# Shaping a helical minibinder for a DUF4440 domain-containing protein

Our target is a DUF4440 domain-containing protein: MADDPDLEAMARDELSRAMTLRWQDLRGIVPWGDTFEGISPAGRYVEVERSYIWAAEEGGDILCEVAVYGGPSRYDHGARASAMIPRAV

We start from this 67-residue minibinder: SDEEVIRRLQEELARIIEASDDPREAFVEFYRGLLPYFRAIGDMELKVEAVRELKAEFKELARRRAQ

Predicted starting complex, target first:
Amino acid sequence: MADDPDLEAMARDELSRAMTLRWQDLRGIVPWGDTFEGISPAGRYVEVERSYIWAAEEGGDILCEVAVYGGPSRYDHGARASAMIPRAV
Amino acid sequence: SDEEVIRRLQEELARIIEASDDPREAFVEFYRGLLPYFRAIGDMELKVEAVRELKAEFKELARRRAQ
């Protein structure tokens, strides 16, 4: 089972939000992303990192990953979620 | 082996960033050069991990350079 369902829920929420962004807008951001502070559903301070990379070739599908960290180190427990954003026709 | 590849990529990134007038653009060009190799890798989690580690190294290198 997941070690931290609070952070997992937040990662999926933030991923769902990222998946509403348009491919045309995200193509200009790759390989960069966003880092911001947030508050988890259980009220914990977290750092959220959203990443957008080309899944295979430049200009193709975009692989989106959201990582949520509950501690100051990237080695601390966190949660991740990812999904593919298909290239717009 | 995957960890060794990432470490080698981090070392190459460090040399490129150190020599560059525009570190952010240099990272983009470095990443663009990796895409043919990433197409050969079928493991998407490995790709995400590799880019995450390279971005982290870039941020650290850029921080040191600003000091």

The site spans the target's strands and adjoining loops. Pro31, Trp32, Ile53, Trp54 and Leu63 offer nonpolar surface, alongside the acidic Glu49, Glu57, Glu58 and Glu65. The binder meets them with its second and third helices. Every structure and outcome here is computed, with no measurement behind it. In each round we change the binder and compare it with the current lead, the best design so far.

## Around the target's Trp32 and Trp54

We begin with glutamate 53 to aspartate and phenylalanine 58 to aspartate. The predicted effect is strongly negative. In the lead, these third-helix residues form a salt bridge with target Arg74 and rest against target Trp32, respectively. The variant has no reliable placement, perhaps because a small acid cannot cover a tryptophan as a ring does, though either change could contribute.

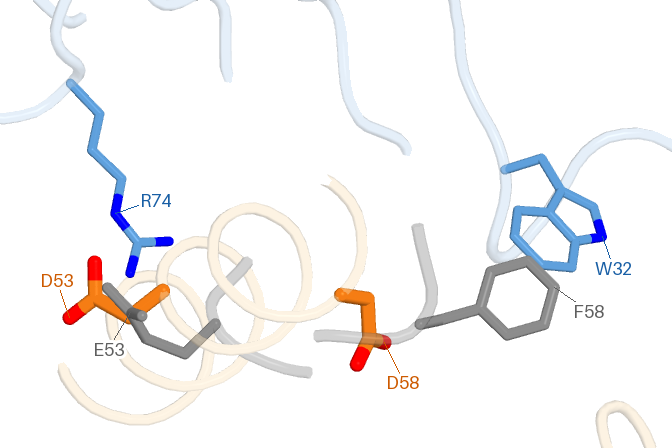
Phenylalanine 58 and glutamate 53 to aspartate, overlaid on the lead's pose near target Trp32 and Arg74, with old side chains gray, new ones orange and target residues blue. Only one of the repeated predictions is pictured each time, with dashes for its possible hydrogen bonds; some don't hold up in repeat predictions, and the text doesn't count them.

Next, arginine 24 to valine with tyrosine 31 to asparagine is predicted to weaken binding greatly. On the second helix, Arg24 touches target Trp32, while Tyr31 lies against target Pro31 and Trp54 and hydrogen-bonds to the latter's backbone. The shorter replacements may not reach, and no dependable complex emerges.

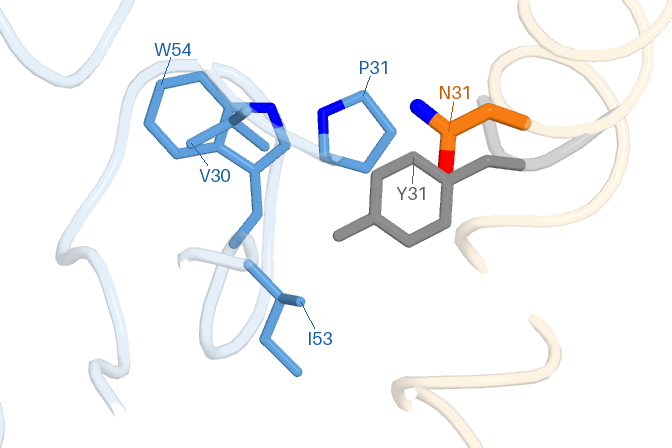
Tyrosine 31 to asparagine, overlaid on the lead's pose near target Pro31 and Trp54.

Now valine 28, arginine 32 and valine 51 all go to lysine. Predicted affinity is far lower, and the pose is uncertain. The valines originally meet target Trp32 and Ile53, and Arg32 pairs with target Glu58. Putting charges into two nonpolar contacts is a plausible cost.

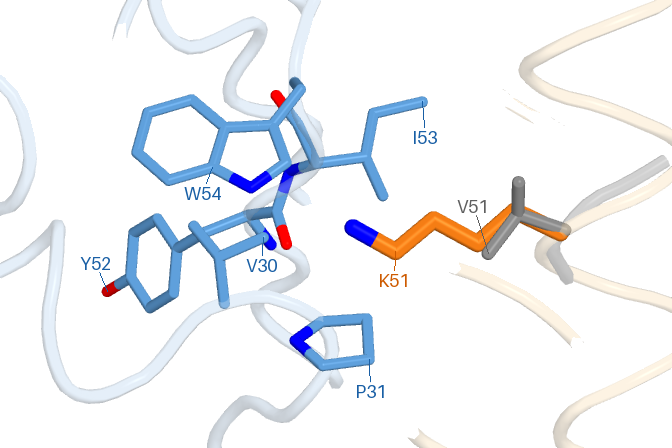
Valine 51 to lysine, overlaid on the lead's pose near target Ile53.

Round four takes arginine 24 to tyrosine, phenylalanine 27 to serine and leucine 35 to methionine, with a strongly negative predicted effect. The original trio covers target Pro31, Trp32, Trp54 and Glu58. Serine gives up the most nonpolar surface, but without a trustworthy pose that remains only a suspicion.

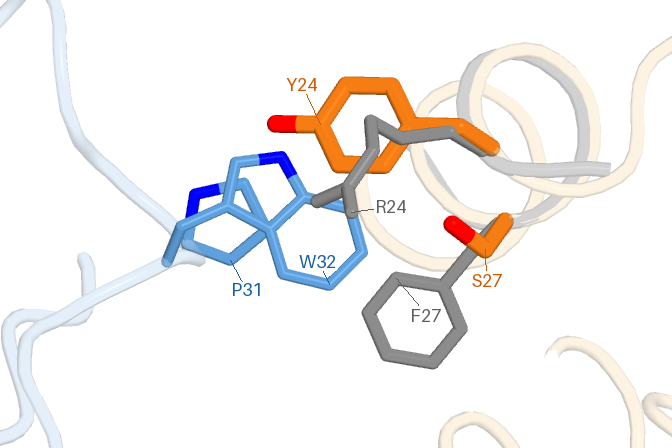
Arginine 24 to tyrosine and phenylalanine 27 to serine, overlaid on the lead's pose near target Pro31 and Trp32.

## The third helix and the target's strands

Alanine 50 to valine is predicted to strengthen binding, and it becomes the current lead. Neither residue keeps a steady hold on the target, so the contacts do not explain the gain.

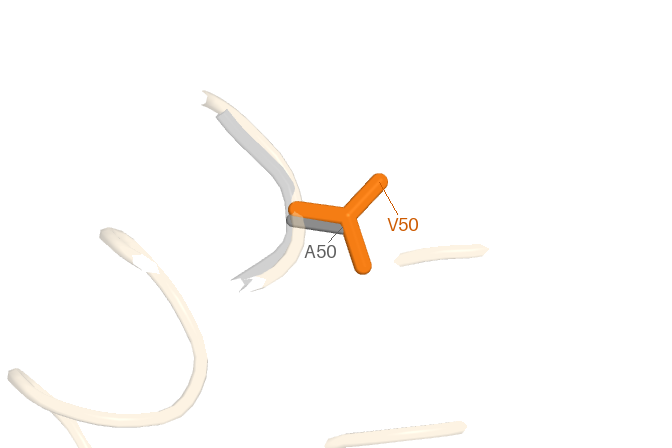
Alanine 50 to valine, with no target residue close enough to draw.

With lysine 47 to arginine and valine 48 to methionine, predicted affinity is lower. Position 47 still hydrogen-bonds to the backbone of target Ala55, and position 48 still meets target Leu63 and Glu65. The longer side chains find no new partners, and the penalty has no visible cause.

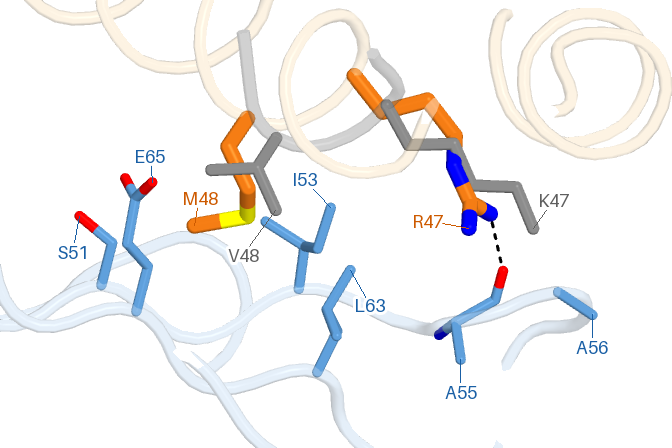
Lysine 47 to arginine and valine 48 to methionine, near target Ala55, Leu63 and Glu65.

Arginine 24 to glutamate with lysine 55 to arginine leaves predicted affinity about level, so the lead stays. Arg55 keeps the hydrogen bond to target Pro31's backbone and adds contact with Trp32, a salt bridge to Glu49 and a hydrogen bond to Ser51. Glu24, however, only grazes target Trp32. Gains and losses may cancel.

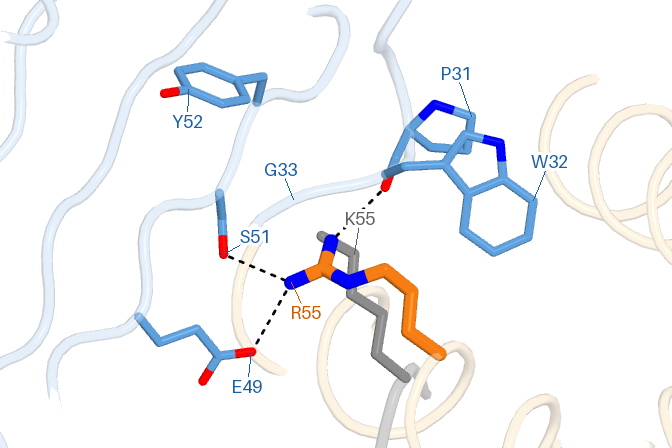
Lysine 55 to arginine, near target Pro31, Trp32, Glu49 and Ser51.

For arginine 39 to lysine and valine 48 to alanine, the predicted effect is positive, and we keep both. Position 39, on the second helix, stays against target Ala56. Ala48 merely brushes target Ile53, Leu63 and Glu65, while binder Lys55 gains a hydrogen bond to target Ser51. The helix may settle differently, but neither change is isolated.

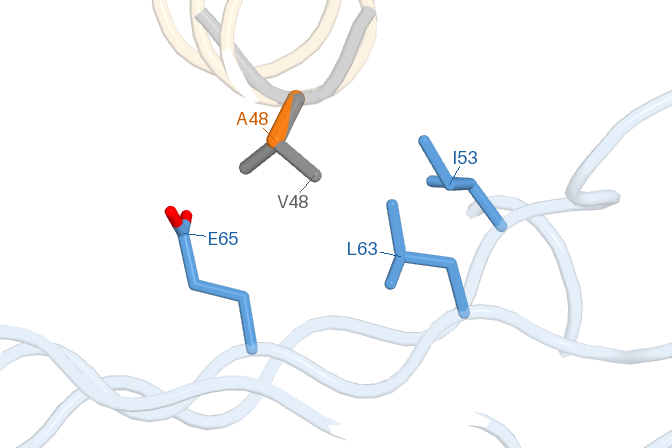
Valine 48 to alanine, near target Ile53, Leu63 and Glu65.

## Along the target's Ile53 to Glu57

Together, glycine 33 to alanine, lysine 39 back to arginine and lysine 47 to tyrosine are predicted to strengthen binding, giving a new lead. Where Lys47 bonded to target Ala55's backbone, Tyr47 bonds to Trp54's and lays its ring against Ile53 and Trp54. Arg39 forms a salt bridge with target Glu57. Ala33 has no lasting target contact but may steady the second helix. Any of the three could help.

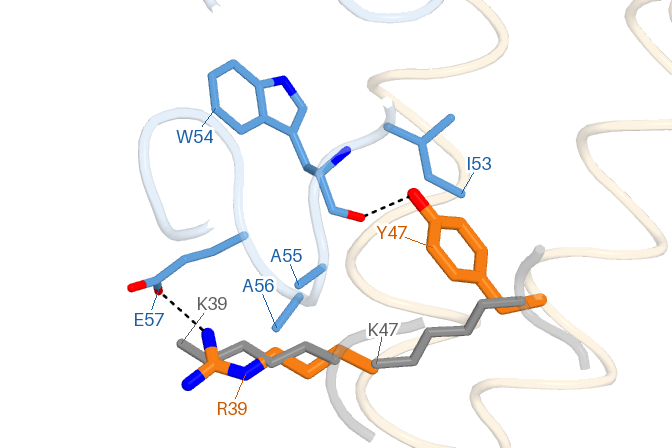
Lysine 47 to tyrosine and lysine 39 to arginine, near target Ile53, Trp54 and Glu57.

Arginine 39 to methionine with phenylalanine 58 to serine sends predicted affinity far lower, with no convincing placement. The pair removes both the charge facing target Glu57 and the ring against target Trp32, and either loss could matter.

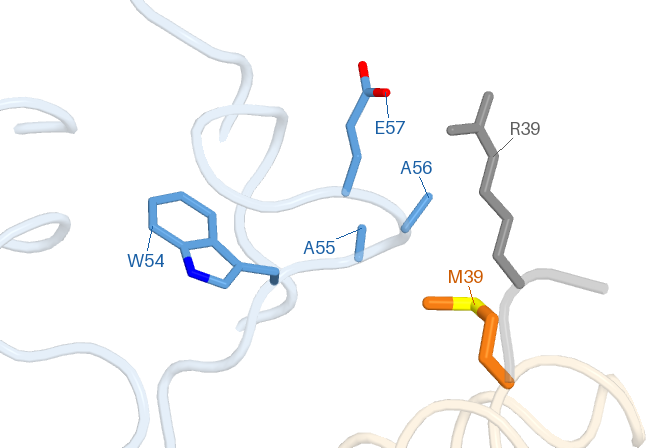
Arginine 39 to methionine, overlaid on the lead's pose near target Ala56 and Glu57.

Take tyrosine 47 to leucine alone: the predicted effect is negative. Leucine keeps neither the hydrogen bond nor the contacts with target Ile53 and Trp54, and binder Val51 also loses touch with Ile53. Being nonpolar is apparently not enough here.

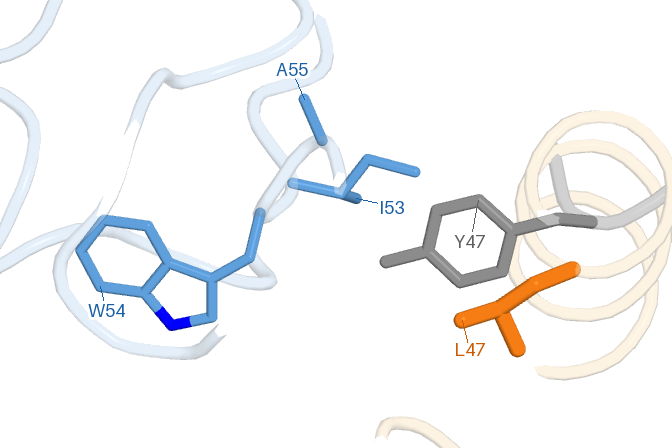
Tyrosine 47 to leucine, near target Ile53, Trp54 and Ala55.

Round twelve combines isoleucine 16 to valine, proline 36 to glutamate and leucine 46 to glycine, one on each helix. It is predicted to weaken binding sharply, leaving the pose unresolved. None of the original residues steadily touches the target, so the cause may lie in the binder's fold, where glycine can loosen a helix.

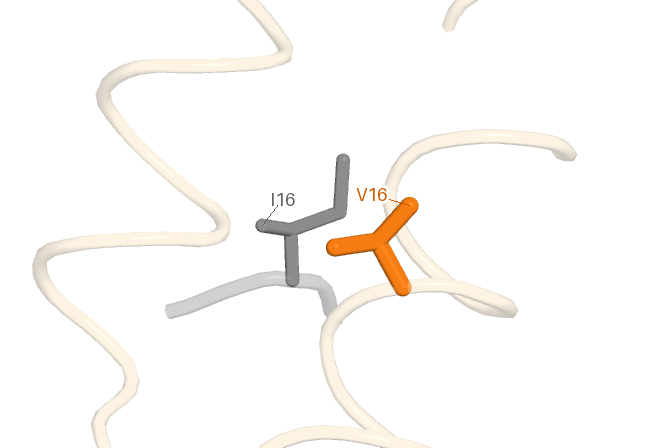
Isoleucine 16 to valine, overlaid on the lead's pose, with no target residue close enough to draw.

With tyrosine 47 to phenylalanine, predicted affinity is far lower. The ring still meets target Ile53, but both the packing and the backbone hydrogen bond with Trp54 disappear. Only a hydroxyl is removed, which suggests that it helps anchor the ring. The contacts do not tell us why this costs more than leucine.

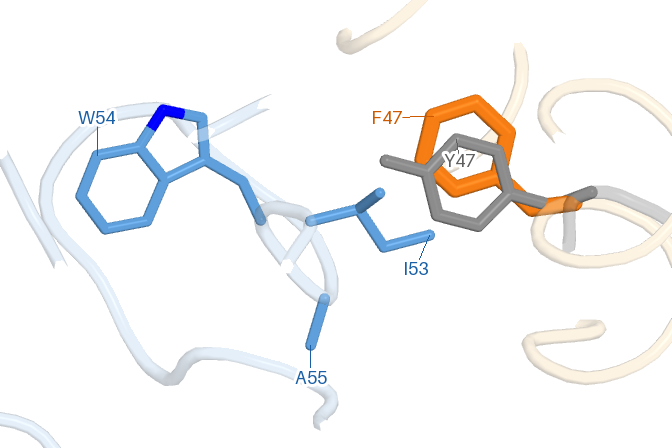
Tyrosine 47 to phenylalanine, near target Ile53, Trp54 and Ala55.

Tyrosine 47 to tryptophan is predicted to weaken binding. The larger ring touches target Ile53 and hydrogen-bonds to Trp54's backbone, but no longer nestles against that residue. New contacts elsewhere do not compensate, so shape seems to matter alongside the bond.

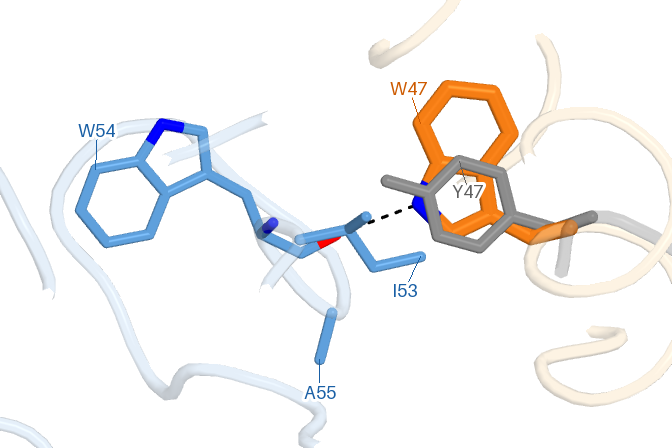
Tyrosine 47 to tryptophan, near target Ile53, Trp54 and Ala55.

## On and behind the third helix's contact face

For leucine 46 to glycine, alanine 62 to methionine and arginine 64 to alanine, the predicted effect is strongly negative. None has a steady target partner before or after, and binder Arg39 even gains a hydrogen bond to target Ala56's backbone. Contacts leave this unexplained, though glycine again raises the possibility of a weakened helix.

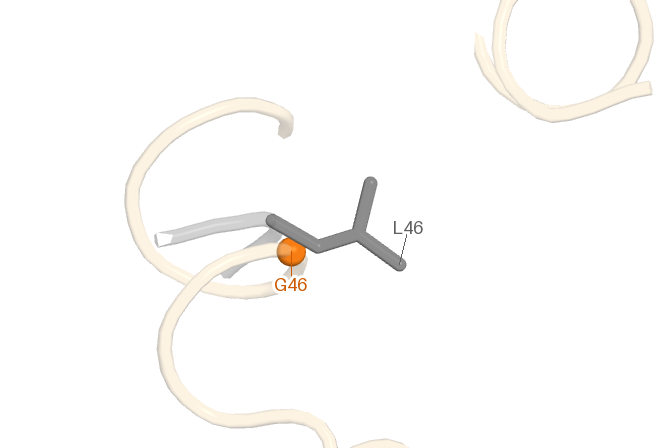
Leucine 46 to glycine, with no target residue close enough to draw.

Then come proline 36 to glutamate, alanine 48 back to valine and arginine 64 to alanine. Predicted affinity is higher, and all three join the lead. Val48 rests on target Leu63, while positions 36 and 64 stay off the interface. Removing proline may regularize the second helix, whose Arg39 now also packs against target Glu57. Both alanine and valine at 48 have accompanied gains, so we cannot rank them.

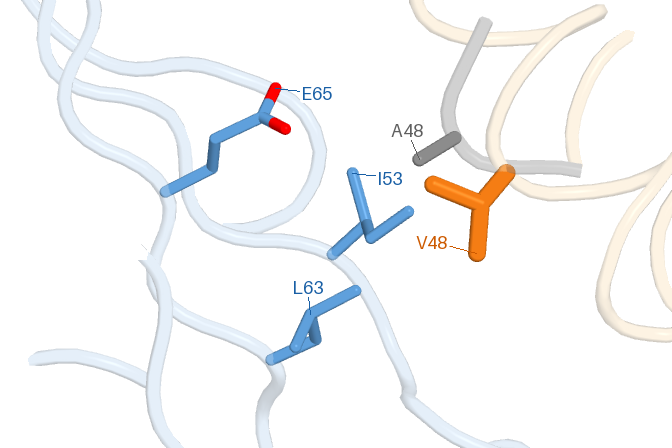
Alanine 48 to valine, near target Ile53, Leu63 and Glu65.

## Between the target's Pro31 and Trp54

Tyrosine 31 to histidine with alanine 62 to methionine is predicted to weaken binding greatly. His31 still touches target Pro31 and Trp54, but loses Val30 and the hydrogen bond to Trp54's backbone. Its shorter reach is a likely reason, although binder Met62, off the interface, has now appeared in two large setbacks.

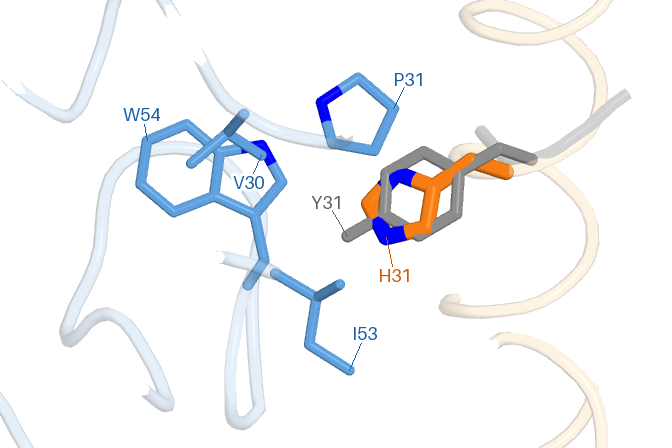
Tyrosine 31 to histidine, near target Val30, Pro31 and Trp54.

With tyrosine 31 to tryptophan, tyrosine 47 to leucine and lysine 55 to methionine, predicted affinity is far lower, and no credible pose remains. In the lead, both tyrosines hydrogen-bond to target Trp54's backbone, and Lys55 bonds to target Ser51 and Pro31's backbone. Leucine and methionine side chains cannot donate such bonds, and tryptophan would place its donor differently.

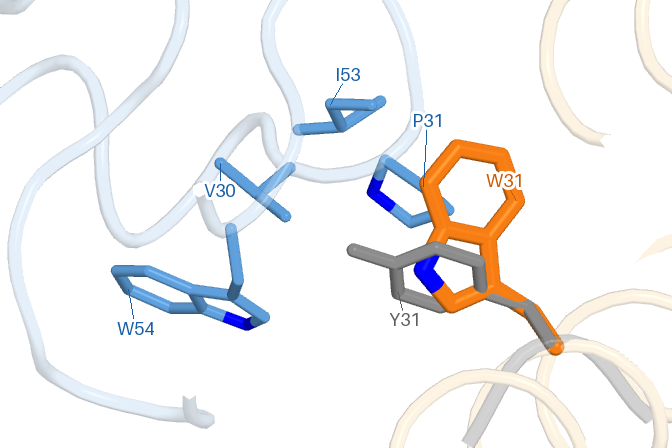
Tyrosine 31 to tryptophan, overlaid on the lead's pose near target Val30, Pro31 and Trp54.

## The whole interface

The best design comes from round sixteen, with far higher predicted affinity than the start: SDEEVIRRLQEELARIIEASDDPREAFVEFYRALLEYFRAIGDMELYVEVVRELKAEFKELARARAQ

Its interface is confidently modelled. It carries glycine 33 to alanine, proline 36 to glutamate, lysine 47 to tyrosine, alanine 50 to valine and arginine 64 to alanine.

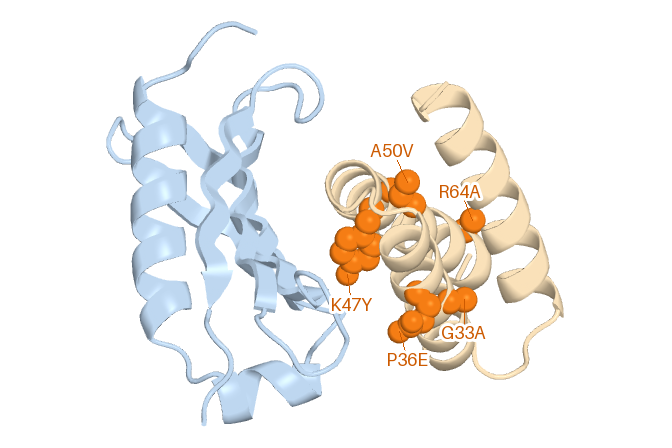
The final complex, with the target pale blue, the binder pale orange and side chains that differ from the start as orange spheres.

So what does this target want? The predictions favor tyrosines at binder positions 31 and 47, each combining nonpolar contact with a hydrogen bond to target Trp54's backbone. The evidence is cleanest at 47, where leucine, phenylalanine and tryptophan each fall short.

On the weaker evidence of combined changes, they favor nonpolar Phe27, Val28 and Phe58 around target Trp32, Val51 against target Ile53, and a compact side chain at 48. Basic residues at 32 and 39 suit the target's acidic loop, and lysine or arginine at 55 reaches target Pro31's backbone. The predictions argue against putting charged or small polar residues in place of those nonpolar contacts, and against glycine at 46, even though it sits off the interface.